Mutating a minibinder against a Ligilactobacillus helix-turn-helix protein

The target is the helix-turn-helix type 11 domain-containing protein from Ligilactobacillus.

Target sequence: MTINGIPTTDKHIIAIYNLLLNATLEKPIRTSFLKAATGLNERTIRDRINRLVFDYGIPAGTTRTQNAGYFIAKTEEELKAIYLPILAQGKEELRRVSKLKENFTNWNKEEQ

Starting minibinder sequence: MSEEEKEAEENFREFLRRLREIYLKYYGKEEGEKIFKEGEKAFREQGDLSPEEMEKFLKVAEAALKQ

Predicted complex (target, then binder):
Amino acid sequence: MTINGIPTTDKHIIAIYNLLLNATLEKPIRTSFLKAATGLNERTIRDRINRLVFDYGIPAGTTRTQNAGYFIAKTEEELKAIYLPILAQGKEELRRVSKLKENFTNWNKEEQ
Amino acid sequence: MSEEEKEAEENFREFLRRLREIYLKYYGKEEGEKIFKEGEKAFREQGDLSPEEMEKFLKVAEAALKQ
Repeated sequence: MTINGIPTTDKHIIAIYNLLLNATLEKPIRTSFLKAATGLNERTIRDRINRLVFDYGIPAGTTRTQNAGYFIAKTEEELKAIYLPILAQGKEELRRVSKLKENFTNWNKEEQ
Repeated sequence: MSEEEKEAEENFREFLRRLREIYLKYYGKEEGEKIFKEGEKAFREQGDLSPEEMEKFLKVAEAALKQ
């Protein structure tokens, strides 16, 4: 089978992809529903969704701030609902990295 | 209860029966029954499923669990 023109034999990715095809922001597929269909735990399901994004080019995701439900974005509004919380988190992580590097330098200057 | 609501409830009961058979087939009686009880909760939480969504789920689950 191919997903977005890319071959796959992973039955779990295929199953998750097929269940997500009609999911939307308004009617997402809950993680518990995906667990029931595949027999996978939540971490593995998240890994397979991540692979749909990175390896198959599918704009799949969740809003993180609502019921842990997955969908494929079909509009700009849906896409923003997925990525804006991720972008905010990433900005905070970059701020934390910058602060750690600054603190390391300052903290260790007094040892000289 | 409307005739449409009665039909939907019958369709959902048949869906659950077929799902239980899939779980028992691939997990065995004891584990399959346990997983079915957990799965039933998931379907009620998911919300209303159309007959097409139910059939799609059964096909997907059969394929995912078969091996």

Nothing here is measured at the bench: all structures and effects on binding are computed predictions.

Variant 1. Provided K56R and A64M are both present, the binder's hold on the target is predicted to tighten. The starting design cannot be placed reliably on the target, so there are no earlier contacts to compare. On binder helix 3, Arg56 now lies against target Asn18 and Leu21, while Met64 settles among target His12, Ala15, Thr38 and Leu40. A flexible methionine plausibly fills space that alanine cannot reach, although the two effects cannot be separated. This variant becomes the parent, the design on which further mutations are made.

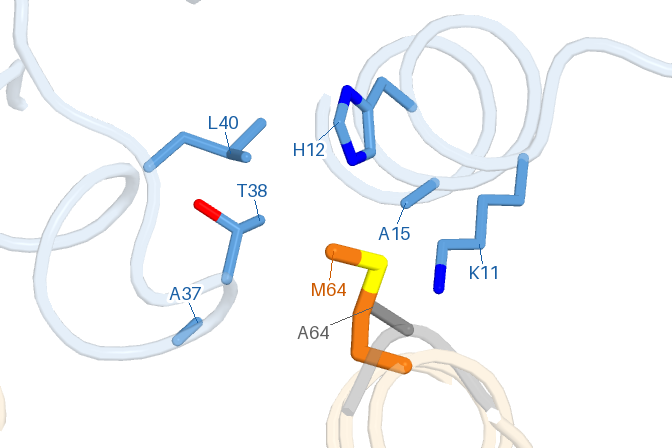
A64M, with the old side chain in gray, the new one in orange, and target Lys11, His12, Ala15, Ala37, Thr38 and Leu40 in blue. Dashes in these pictures mark polar contacts in a single prediction; the text goes by what most predictions agree on, which may be fewer bonds.

Variant 2. G39W leaves the modelled hold on the target looser than the parent's. Gly39, on binder helix 2, just grazes target Ala36, and with tryptophan there the binder no longer has a dependable placement. Glycine lets helices approach closely, so the likely problem is too little room for a side chain. Gly39 stays.

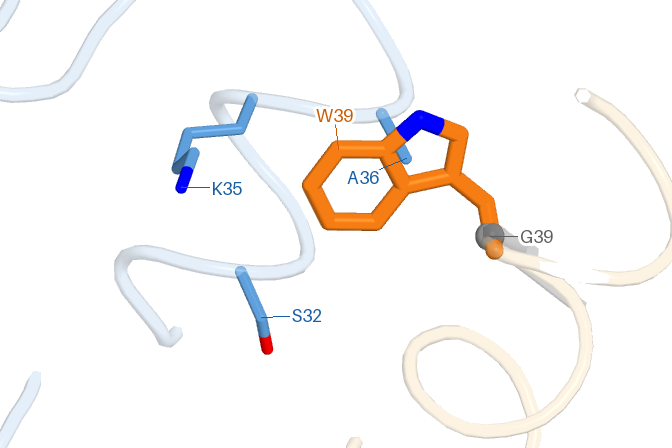
G39W beside target Ser32, Lys35 and Ala36.

Variant 3. Predicted affinity for the S50T variant stays about the same. Neither serine nor threonine at this binder loop position makes lasting contact with the target, which may be why the extra methyl group matters little. Binder Arg56 slips off target Leu21 at no evident cost. The parent is unchanged.

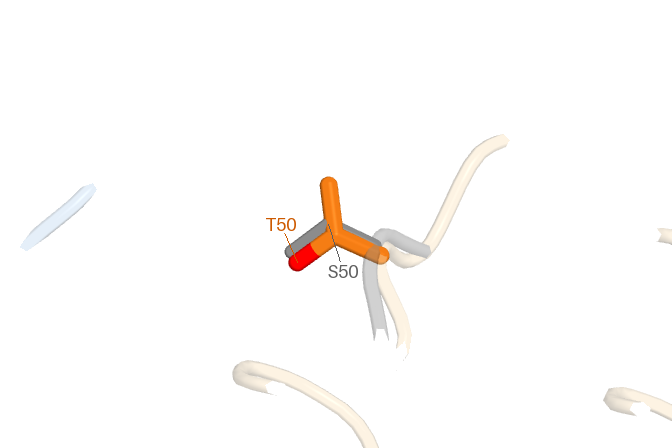
S50T, with no target residue near enough to draw.

Variant 4. The F43Y variant is expected to bind the target more tightly than the parent. Phe43, on binder helix 2, rests against target Phe33 and Ala36. Tyrosine preserves both contacts and adds a hydrogen bond to the backbone of Ala36. That bond may explain the gain, which comes even though binder Met64 loses touch with target Leu40. F43Y is carried forward.

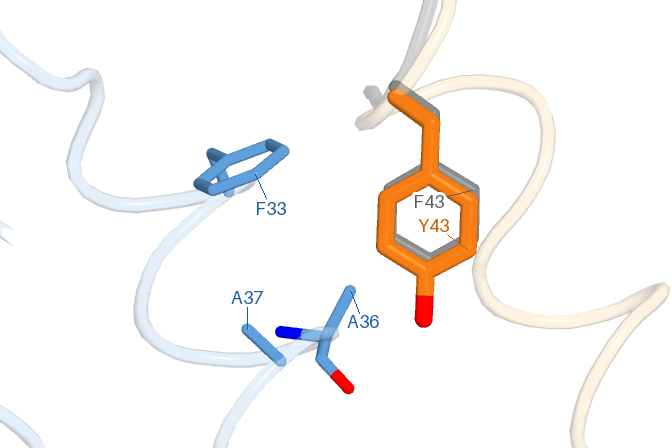
F43Y with target Phe33, Ala36 and Ala37.

Variant 5. The computed interaction made by the R56M variant keeps roughly the strength of the parent's. Binder Arg56 contacts target Asn18 and Leu21 and hydrogen-bonds to Asn22, whereas methionine contacts Asn18 and Leu19 without that bond. Packing also shifts elsewhere: binder Val60 gains target Ala37, for example, while binder Tyr43 loses target Phe33. The gains and losses appear to cancel, and Arg56 is retained.

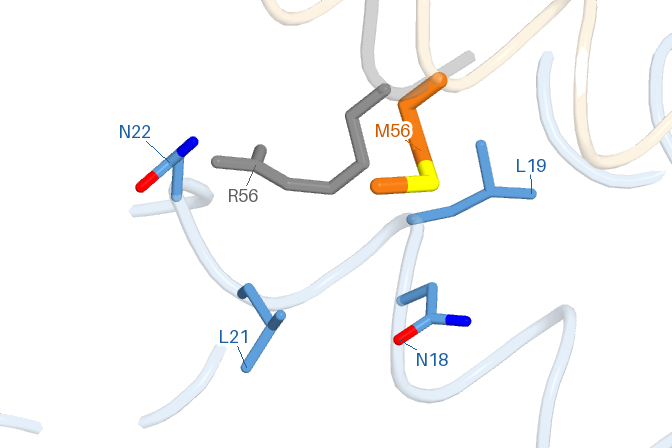
R56M with target Asn18, Leu19, Leu21 and Asn22.

Variant 6. With L65F present, the binder's hold is predicted to tighten. Leu65, near the end of binder helix 3, has no consistent partner on the target, but phenylalanine reaches target Thr38. Neighbouring binder Met64 also regains target Leu40. The broad ring probably extends the packed surface at this end of the interface. L65F joins the parent.

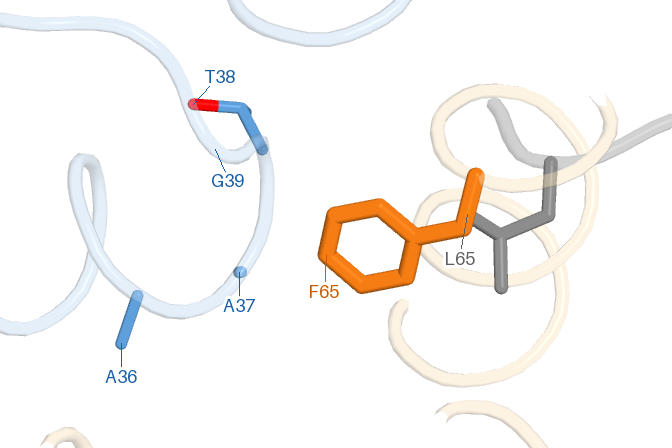
L65F with target Ala36, Ala37, Thr38 and Gly39.

Variant 7. A42K with A61L leaves the predicted hold far looser than the parent's. Ala42 on binder helix 2 sits against target Ser32, and Ala61 on binder helix 3 brushes target Ala37. With both enlarged, the binder has no reliable position on the target. Crowding is a reasonable inference, but either mutation could be responsible. Neither is kept.

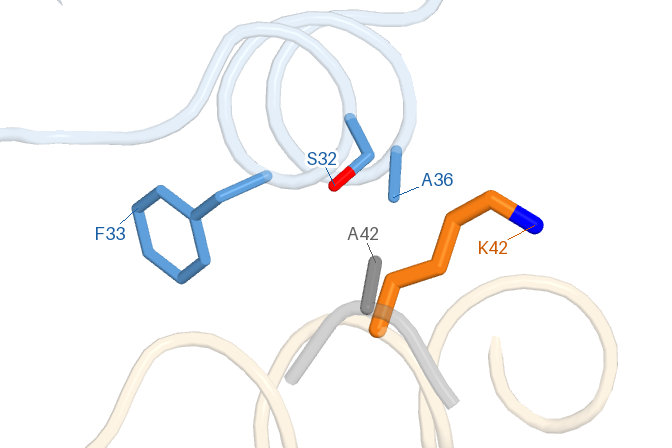
A42K with target Ser32, Phe33 and Ala36.

Variant 8. Predicted affinity for the variant with L49F and E53V goes down sharply. Binder loop residue 49 still meets target Phe33, and residue 53 on helix 3 still meets target Asn22. The losses lie elsewhere, as binder Phe57 leaves target Ile29 and binder Met64 leaves target Leu40. A bulkier ring might shift the binder, while valine removes a charge and suits a helix less well than glutamate. These possibilities remain unresolved, and both mutations are dropped.

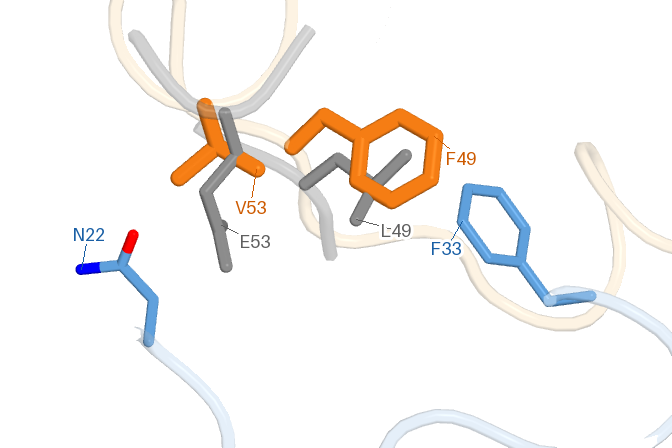
L49F and E53V with target Asn22 and Phe33.

Variant 9. The M64Y variant is expected to bind less tightly than the parent. Binder Met64 nestles among target Lys11, His12, Ala15, Thr38 and Leu40. Tyrosine keeps all but Leu40 and adds hydrogen bonds to His12 and the Thr38 backbone. Farther along the helix, binder Val60 gains target Asn18, but binder Arg56 loses its bond to target Asn22. The site seems to prefer a pliable nonpolar chain, and new hydrogen bonds need not repay the cost of taking polar groups out of water. Met64 stays.

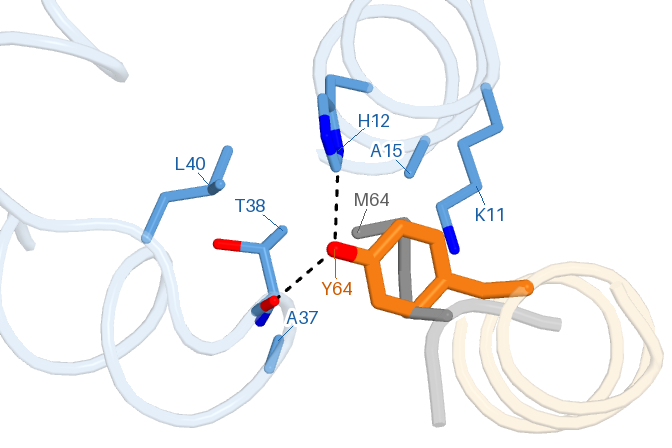
M64Y with target Lys11, His12, Ala15, Thr38 and Leu40.

Variant 10. The modelled interaction of the N11D variant keeps about the parent's strength. Position 11, on binder helix 1, does not engage the target as either asparagine or aspartate, so the added negative charge presumably has little to act on. The mutation is not adopted.

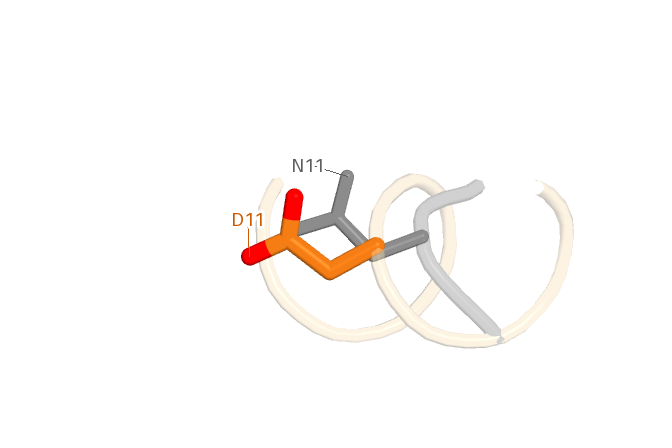
N11D, with no target residue within drawing range.

Variant 11. Provided Y43A and D48N come together, the binder's hold is predicted to tighten. At binder position 43, alanine only skims target Phe33, giving up tyrosine's packing and its bond to target Ala36. In the binder loop, Asp48's glancing contact with target Lys27 becomes a hydrogen bond from the backbone of Asn48. Binder Glu45 gains a bond to target Ser32, binder Phe57 moves from target Leu19 to Ala36 and Ala37, and binder Glu53 and Arg56 lose their packing and hydrogen bond, respectively, with target Asn22. The binder seems to reseat in a way that makes a previously useful tyrosine dispensable. Neither mutation can be credited alone, and both are carried forward.

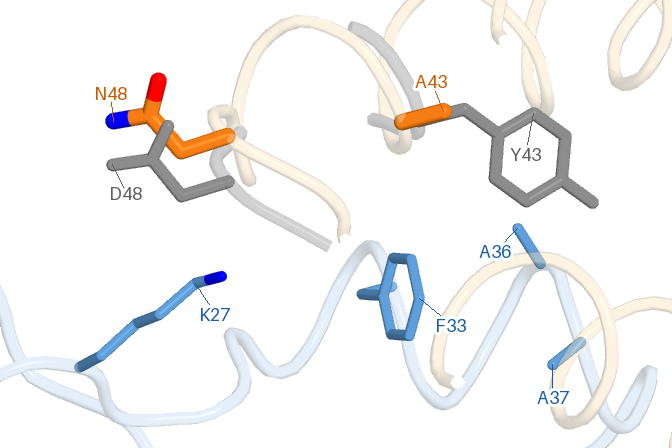
Y43A and D48N with target Lys27, Phe33, Ala36 and Ala37.

Variant 12. A63E leaves the computed hold much as it was. Ala63, on binder helix 3, lightly brushes target Lys11. Glutamate could in principle pair with that lysine, yet it forms no persistent contact, and binder Glu45 loses its bond to target Ser32. A nearby opposite charge does not guarantee a salt bridge. The parent keeps Ala63.

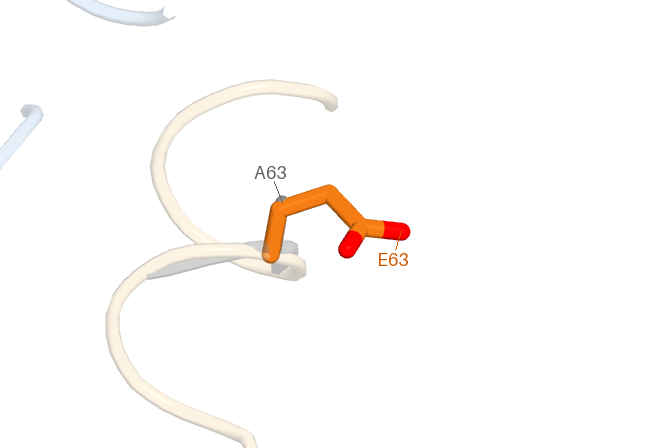
A63E, with no target residue close enough to appear.

Variant 13. Predicted affinity for the E7Q variant is essentially unchanged. Neither glutamate nor glutamine at this site on binder helix 1 has a steady target partner, which suggests that the charge there is unimportant to the interface. Glu7 remains.

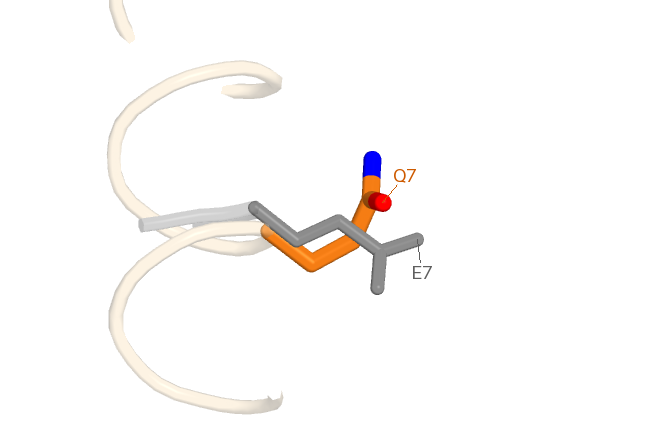
E7Q, with no target residue near enough to show.

Variant 14. The Y27R variant is expected to bind more tightly than the parent. Position 27, also on binder helix 1, makes no sustained contact with the target before or after the mutation, so the contacts do not explain this gain. Y27R enters the parent.

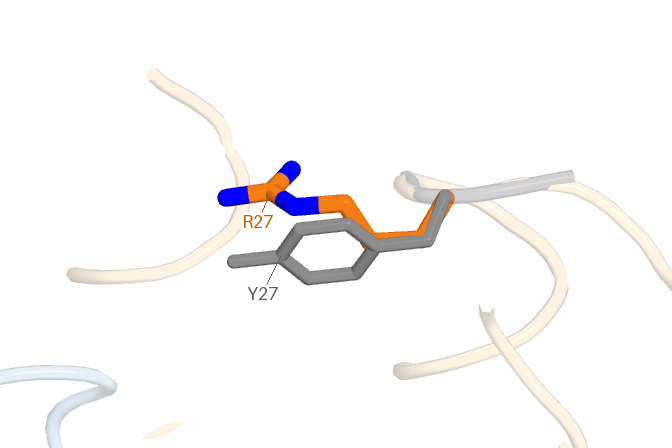
Y27R, with the target too distant to be drawn.

Variant 15. The modelled interaction of the variant with A42L and R56D loses a great deal of strength against the parent. Binder Leu42 meets target Ser32, as alanine does. Binder Arg56 by now only grazes target Asn18, Leu19, Leu21 and Asn22, and aspartate grazes all but Leu21. Binder Val60 gains target Thr38, but the backbone of binder Glu45 loses its hydrogen bond to target Arg30. Leucine may push helix 2 away, or aspartate may hurt through its reversed charge and poor helix preference. Both mutations are discarded.

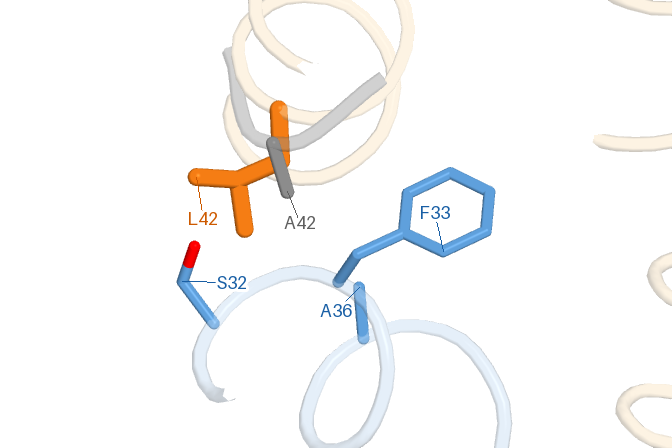
A42L with target Ser32, Phe33 and Ala36.

Variant 16. With F57Q present, the binder's hold is predicted to loosen. Phe57, on binder helix 3, covers target Phe33, Ala36 and Ala37, while glutamine reaches only Phe33 and Ala37. A polar amide is probably a poorer match than an aromatic ring for this hydrophobic patch. Phe57 is retained.

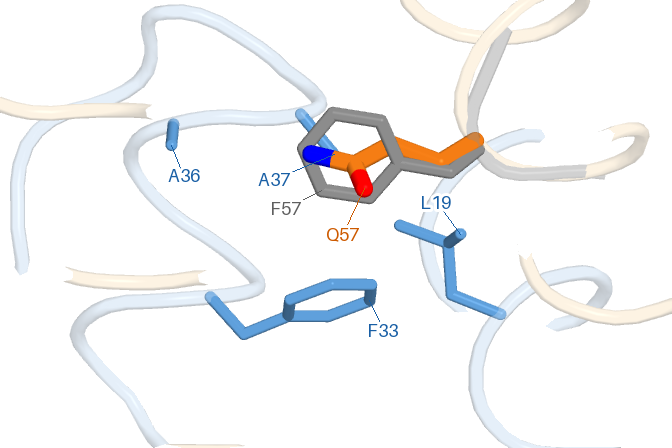
F57Q with target Leu19, Phe33, Ala36 and Ala37.

Variant 17. G39D leaves the predicted hold far looser than the parent's. Where binder Gly39 scarcely meets target Ala36, aspartate presses against it, and binder Val60 picks up target Thr38. The added contact probably costs more than it returns, since it puts a carboxylate against a nonpolar methyl group. Together with G39W, this suggests that the position is best left without a side chain. The parent stands.

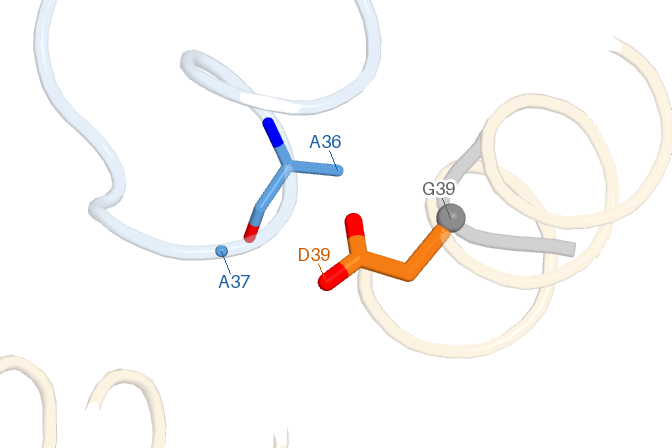
G39D with target Ala36 and Ala37.

The best design overall is variant 14, which is predicted to bind far better than the start and has a confidently modelled interface. Its net mutations are Y27R, F43A (by way of tyrosine), D48N, K56R, A64M and L65F.

Final sequence: MSEEEKEAEENFREFLRRLREIYLKYRGKEEGEKIFKEGEKAAREQGNLSPEEMERFLKVAEAMFKQ

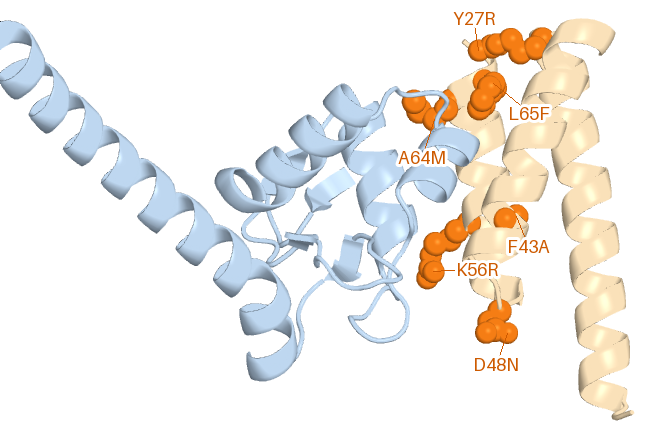
The whole final complex, with the target in pale blue, the binder in pale orange and the side chains that differ from the start as orange spheres.

For this target, the predictions favor a nonpolar face along binder helix 3. An aromatic Phe57 covers target Phe33, Ala36 and Ala37, and a compact Val60 meets target Ala15, Leu19 and Ala37. A flexible Met64 reaches between target Lys11, His12, Ala15, Thr38 and Leu40, and the ring of Phe65 lies over target Thr38 and Gly39.

Polar contacts border this face, many of them involving backbone atoms. Binder Gln46 hydrogen-bonds to the backbone of target Pro28 and Arg30 and, like binder Leu49, rests on target Phe33. The backbones of binder Glu45 and Asn48 bond to target Arg30 and Lys27, respectively. Binder Glu53 forms a salt bridge with that lysine, and binder Tyr23 bonds to the backbone of target Ala36. These roles, like that of Val60, come from the modelled structure and are not tested by single mutations.

Where binder helix 2 passes target Ser32, Phe33 and Ala36, the predictions favor small residues: Gly39, probably Ala42, and Ala43 when paired with Asn48. They also favor binder Arg27, for no visible reason, and are indifferent to the mutations tried at binder positions 7, 11, 50 and 63. They argue against bulk or negative charge at binder position 39, a polar amide at 57 and tyrosine at 64, and against the pairs A42K with A61L, A42L with R56D, and L49F with E53V.